# Designing a minibinder for an ESAT-6-like protein

The target is an ESAT-6-like protein from an Actinomycetota bacterium.

Target sequence: MVRIAITPDQVRGVANQFKQKSQESLNMASQLDSAVKNIQPQWEGMASQRFYTDFETWKQQMQKHAELLNNIGIELDRIANTMEEADRAAAGR

Starting binder sequence: EDELLELLDADDGDTEEFVLRVLRAAKKQTLDFYGNVFRNFKYYLRHIGDDDDDDEEVKERLFEIFKDVFEKQLKSVL

Here is the predicted structure of the unmutated complex.
């Protein structure tokens, strides 16, 4: 099978996948946060307070993971721009 | 946690191979991350809050919501 070299537009497509997955991760964190907050009036005590504390840590980790995915998308866009400029320079020679 | 960013710093000139490596690493890290979070959540529900009968219904409701959200997220990984 012939392999075609990756193009700037294909790299941007991958970048977009990372940005979309970042948003999905944030949506997931929000859905779980809402579910936990709806239960708080119904589940009180020492054990539930430990869960709420640990859940906030998990939520922050999910938000941080989403930030990482978005940053990768941004970097891939920058790579695509560099590829496009290099291609134009080579063609103009 | 910054392994993906370190991959982006490793410029070897073969852009296609680099992008594919980043994609594979990100997929694996995402699967591992969400699997770990869900496993910790199940551990807490199984081992915390057994002192009050009212907690069991609340915990079951919470477990089903988390299970549904995590299953959807895991099916849609990159």
């Amino acid at each position: 099978m012939v392999r075609i070299a990756i193009t700037p537009d294909q790299v941007r497509g991958v970048a977009n996948q990372f940005k979309q997955k970042s948003q999905e991760s944030l949506n997931m964190a929000s859905q779980l946060d809402s579910a936990v907050k709806n239960i708080q009036p119904q589940w009180e005590g020492m054990a539930s307070q430990r869960f709420y504390t640990d859940f906030e840590t998990w939520k922050q980790q999910m938000q941080k993971h989403a930030e990482l995915l978005n940053n990768i998308g941004i970097e891939l866009d920058r790579i695509a721009n560099t590829m496009e400029e290099a291609d134009r320079a080579a063609a103009g020679r | 946690e910054d392994e993906l960013l370190e991959l982006l710093d490793a410029d070897d000139g073969d852009t296609e191979e680099f992008v594919l490596r980043v994609l594979r690493a990100a997929k694996k890290q995402t699967l591992d991350f969400y699997g770990n979070v869900f496993r910790n959540f199940k551990y807490y529900l199984r081992h915390i809050g057994d002192d009050d009968d009212d907690d069991e219904e609340v915990k079951e409701r919470l477990f089903e919501i988390f299970k549904d959200v995590f299953e959807k997220q895991l099916k849609s990984v990159l």

Every structure and binding outcome here comes from computation, not experiment.

## 1. L45F+Q73T+S76M

Binder L45, in the first helix, grazes target W43. In the second helix, Q73 rests against target M28 and S76 hydrogen-bonds to target K21. Can L45F+Q73T+S76M out-bind the starting design in the prediction?

No, it falls short, and the model cannot place it reliably. Losing the serine hydroxyl may matter, but any of the swaps could be responsible.

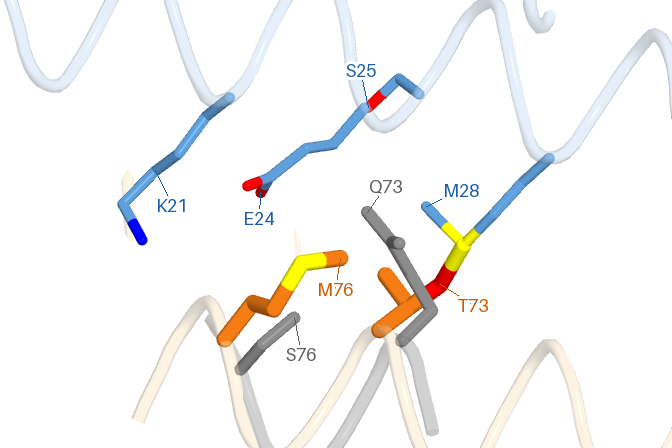
S76M and Q73T near target K21, E24, S25 and M28, with old side chains gray, new ones orange and target residues blue. Only one of the repeated predictions is pictured each time, with dashes for its possible hydrogen bonds; the text counts only contacts that most of the models share.

## 2. E1W

E1, at the binder's tip, makes no lasting contact with the target. Is E1W predicted to bind worse than the working design, still the starting sequence?

Yes, it is worse, and its pose is uncertain. The contacts do not explain why.

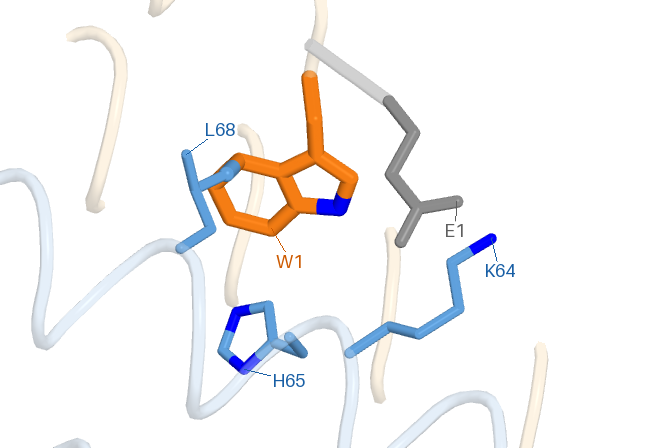
E1W with target K64, H65 and L68.

## 3. Y44F

Y44, in the binder's first helix, lies against target W58 and D54 and hydrogen-bonds to D54. If we make Y44F, do we lose predicted affinity?

Yes, it falls sharply, and no reliable pose emerges. Phenylalanine keeps the ring and lacks only the hydroxyl, suggesting that the bond to D54 is an important anchor.

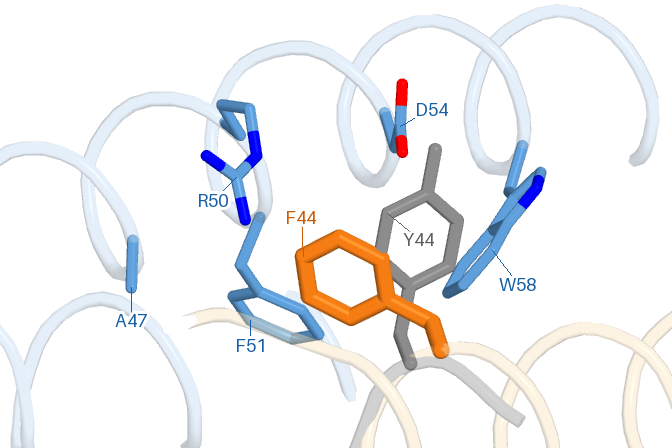
Y44F with target A47, R50, F51, D54 and W58.

## 4. Y34S

Binder Y34, also in the first helix, hydrogen-bonds to target S25 and nestles against M28, M62 and H65. How does predicted affinity change with Y34S?

It drops steeply, leaving the pose unresolved. Serine has a hydroxyl too, but is probably too short to reach S25 or fill the space between the methionines.

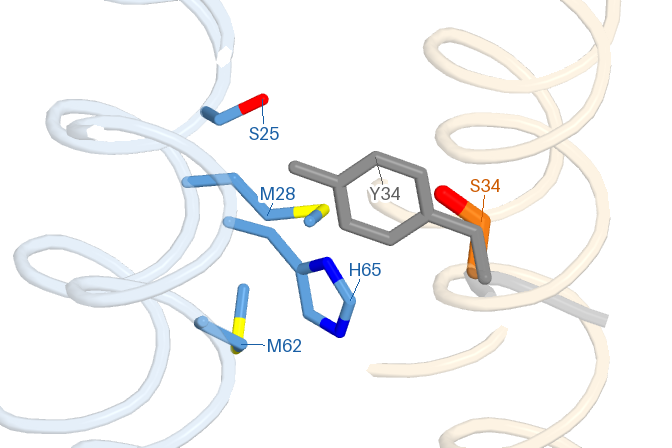
Y34S with target S25, M28, M62 and H65.

## 5. F33L

The neighboring binder residue, F33, meets target Q61, M62 and H65. Can F33L out-bind the working design in the model?

Yes, by a wide margin, and it becomes the working design. Leucine keeps the same partners. Elsewhere, binder V22, L23 and Q29 gain contacts with target F18, V14 and H65 respectively, while binder I48 loses its hold on target A47, and V58 on target W43. The smaller side chain may let the first helix settle more snugly.

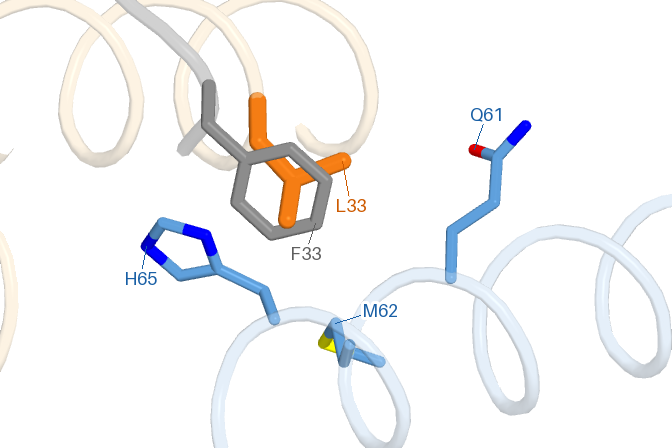
F33L with target Q61, M62 and H65.

## 6. N40Q

N40, in the binder's first helix, leans on target W58. Is N40Q predicted to bind worse than the working design?

No, it is about equivalent, so N40 stays. The longer glutamine gives up W58 and hydrogen-bonds to target D54, apparently an even trade.

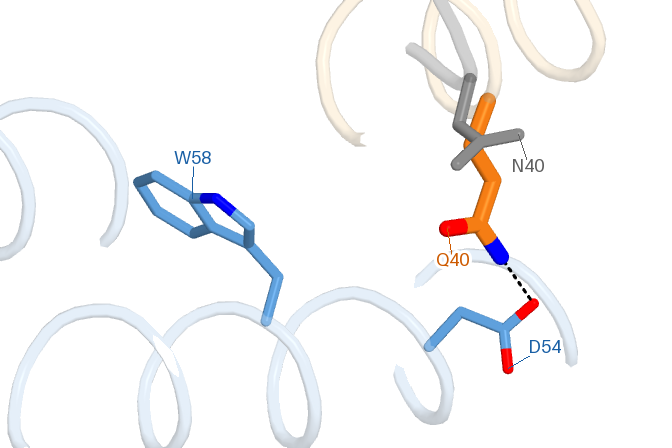
N40Q with target D54 and W58.

## 7. V19I+V37I+Q73E

In the binder's first helix, V19 touches target I6 and V14, and V37 touches target W58. Across in the second helix, Q73 meets target M28. Does V19I+V37I+Q73E cost predicted affinity?

No, we gain it, and all three swaps enter the working design. I19 now contacts target V11, V14 and L76, while I37 adds M62 to W58. E73 keeps M28 but brings a negative charge near target E24. Fuller hydrophobic packing plausibly outweighs any repulsion, though no swap is tested alone.

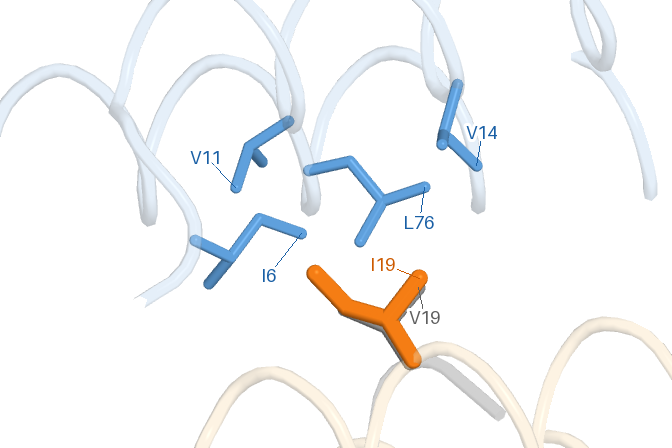
V19I with target I6, V11, V14 and L76.

## 8. D9R

Binder D9, early in the first helix, has no steady target partner. What happens to predicted affinity with D9R?

It holds steady, and D9 is retained. Arginine finds no partner either, which probably explains why reversing the charge matters so little.

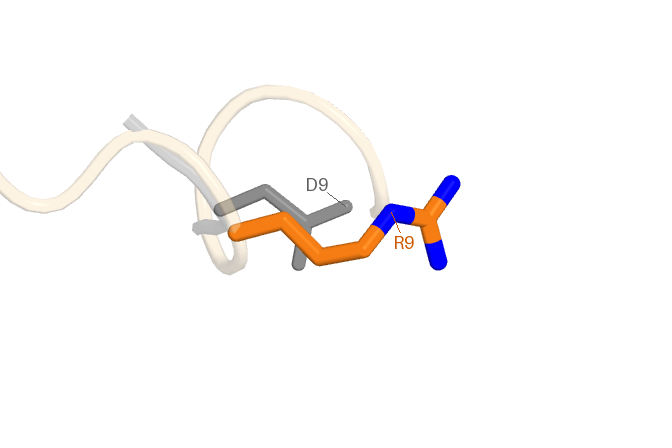
D9R, with no target residue close enough to draw.

## 9. Q29E

Q29, midway along the binder's first helix, brushes target H65 and L68. Is Q29E expected to out-bind the working design?

No, it ties and is set aside. Glutamate only skims H65, so this seems to be an edge position that tolerates charge.

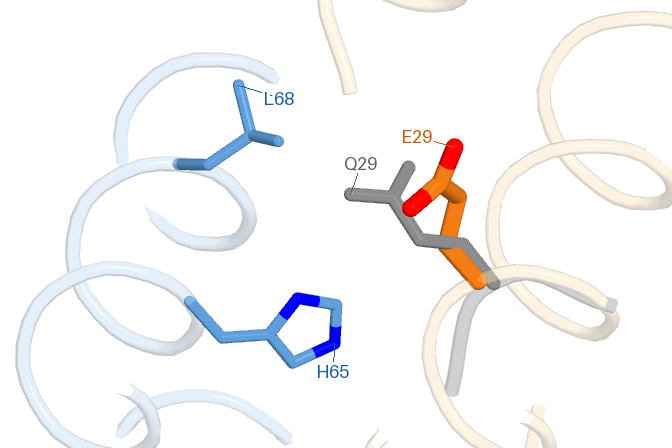
Q29E with target H65 and L68.

## 10. F66L+E73D+L78Y

In the binder's second helix, F66 presses against target L32, V36 and F55, and E73 touches target M28 near E24. Terminal L78 meets target Q17, F18 and K21. Is F66L+E73D+L78Y a worse predicted binder than the working design?

Yes, far worse, and it is dropped. L66 retains only L32, Y78 just grazes K21, and D73 keeps both the M28 contact and the like charge nearby. Binder F41 picks up target F55. Lost packing at 66 and 78 is the likely cause, but the swaps cannot be separated.

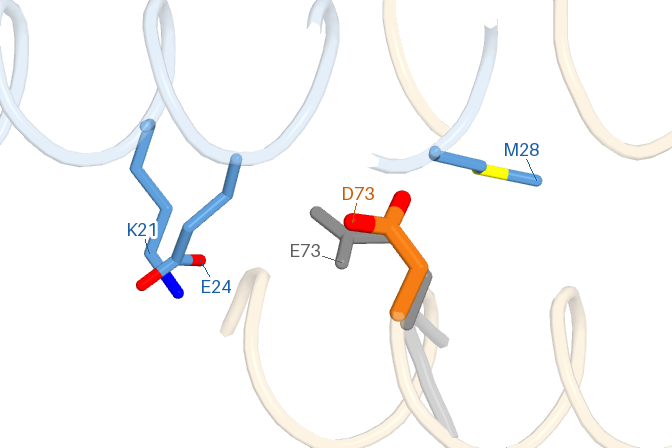
E73D with target K21, E24 and M28.

## 11. E16A

E16, in the binder's first helix, sits against target I6. If we make E16A, do we lose predicted affinity?

No, affinity is kept, and the working design is unchanged. Alanine still touches I6, suggesting that this contact needs only the base of the side chain.

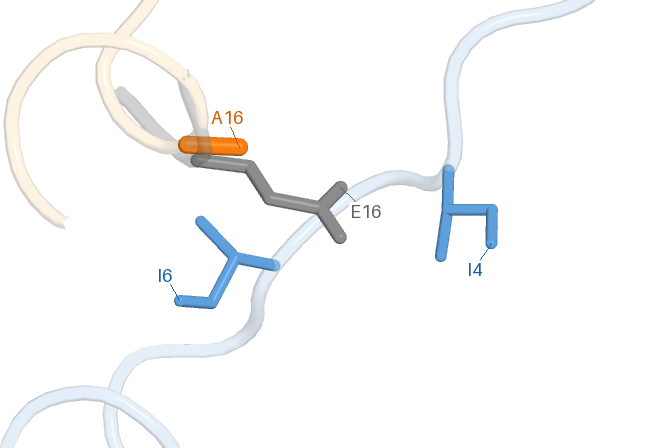
E16A with target I4 and I6.

## 12. F41A

Binder F41, in the first helix, lies against the target's aromatic F51 and W58. How does predicted affinity respond to F41A?

It rises, and this candidate becomes the working design. Alanine keeps W58, while binder L45 and F66 now reach target F51. Removing the ring may relieve crowding and let these residues close in.

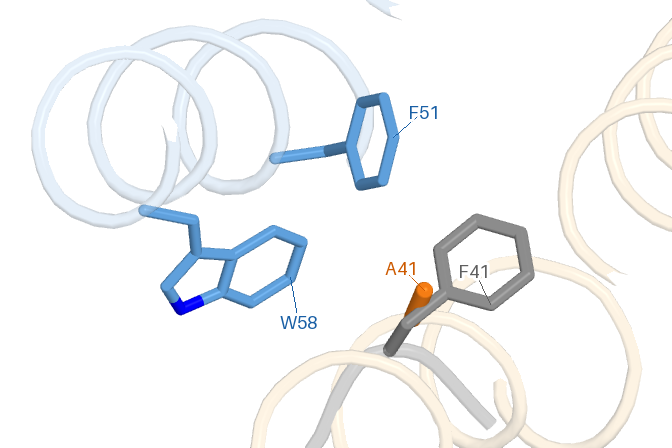
F41A with target F51 and W58.

## 13. T15I+Q29E+I48S

In the binder's first helix, T15 skims target I79 and Q29 rests on target H65. Loop residue I48 lightly touches target A47. Can T15I+Q29E+I48S out-bind the working design in the prediction?

No, it ties and is not adopted. I15 gains packing against target I6, I79 and M83, E29 only brushes H65 and L68, and S48 loses contact. Gains and losses may cancel, or each may be minor.

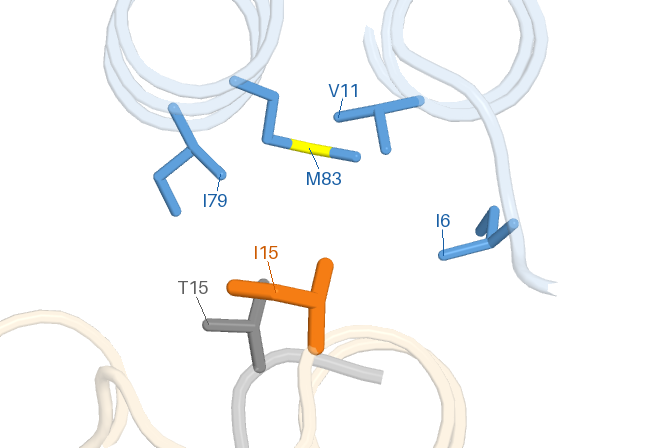
T15I with target I6, V11, I79 and M83.

## 14. D9R+Q29E+D55S

Binder D9 has no target partner, Q29 meets target H65, and D55, in the loop between the helices, touches target W43. Is D9R+Q29E+D55S predicted to bind worse than the working design?

No, it is equivalent, and nothing is carried forward. R9 remains unpaired, E29 grazes H65, and S55 still touches W43, a contact that seems not to need a charge.

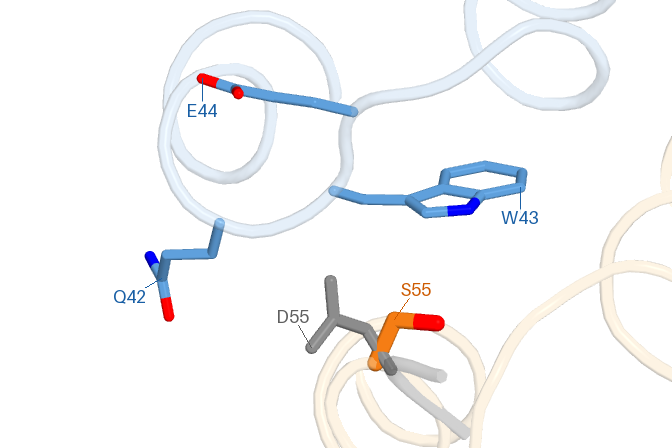
D55S with target Q42, W43 and E44.

## 15. D9R

Binder D9 still makes no steady contact in the working design, which now carries A41. Does D9R alone cost predicted affinity here?

No, affinity is kept, and so is D9. Arginine again has no partner, consistent with a position outside the interface.

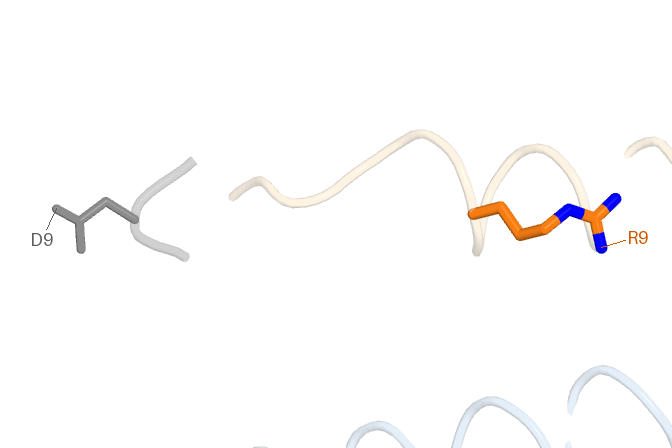
D9R, with the old binder laid onto the new pose and no target residue close enough to draw.

## 16. Q29N

Binder Q29 rests against target H65. What does Q29N do to predicted affinity?

It holds steady, so Q29 stays. The shorter asparagine only skims H65. As with glutamate, a faint contact here appears to cost little.

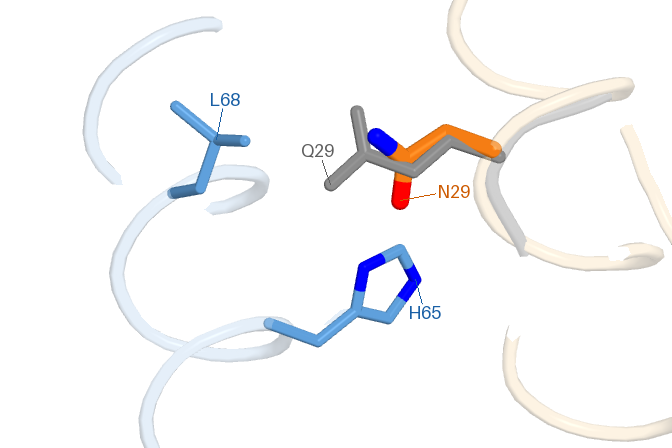
Q29N with target H65 and L68.

## What this target wants from a binder

The best design is candidate 12, which carries V19I+F33L+V37I+F41A+Q73E. It has a confidently modelled interface and is predicted to bind far better than the start.

Final binder sequence: EDELLELLDADDGDTEEFILRVLRAAKKQTLDLYGNIFRNAKYYLRHIGDDDDDDEEVKERLFEIFKDVFEKELKSVL

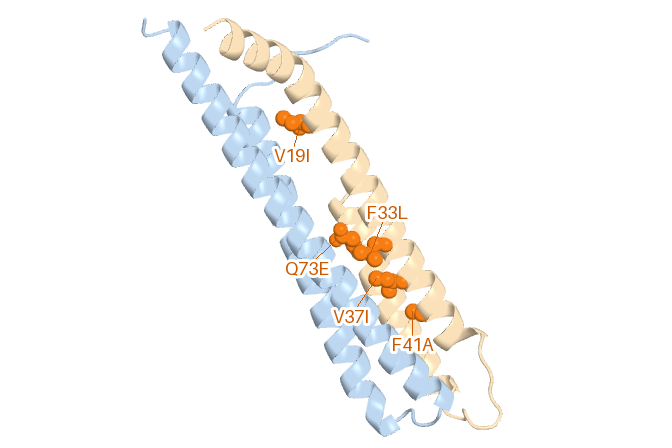
The whole final complex, with the target pale blue, the binder pale orange and side chains that differ from the start as orange spheres.

The predictions favor a largely hydrophobic interface anchored by tyrosines: binder Y34, bonded to target S25, and Y44, bonded to target D54. Avoid shortening the first or removing the hydroxyl of the second.

Around them, fit appears to matter more than bulk. The model prefers leucine to phenylalanine at binder 33, beside target Q61 and H65, and alanine to phenylalanine at 41, beside target W58. Isoleucines at 19 and 37 suit the hydrophobic patches around target V14 and M62, though their predicted benefit is seen only together and with Q73E.

In the binder's second helix, L62, F66, V69 and F70 cover the target's nonpolar surface, including M28, L32, V36 and F51. Keeping these hydrophobic is prudent, as is retaining F66, S76 and L78, although the evidence against changing those comes only from combined swaps. Tryptophan at position 1 is also disfavored. Binder positions 9, 16, 29 and 40 tolerate the swaps tried, with no clear predicted gain.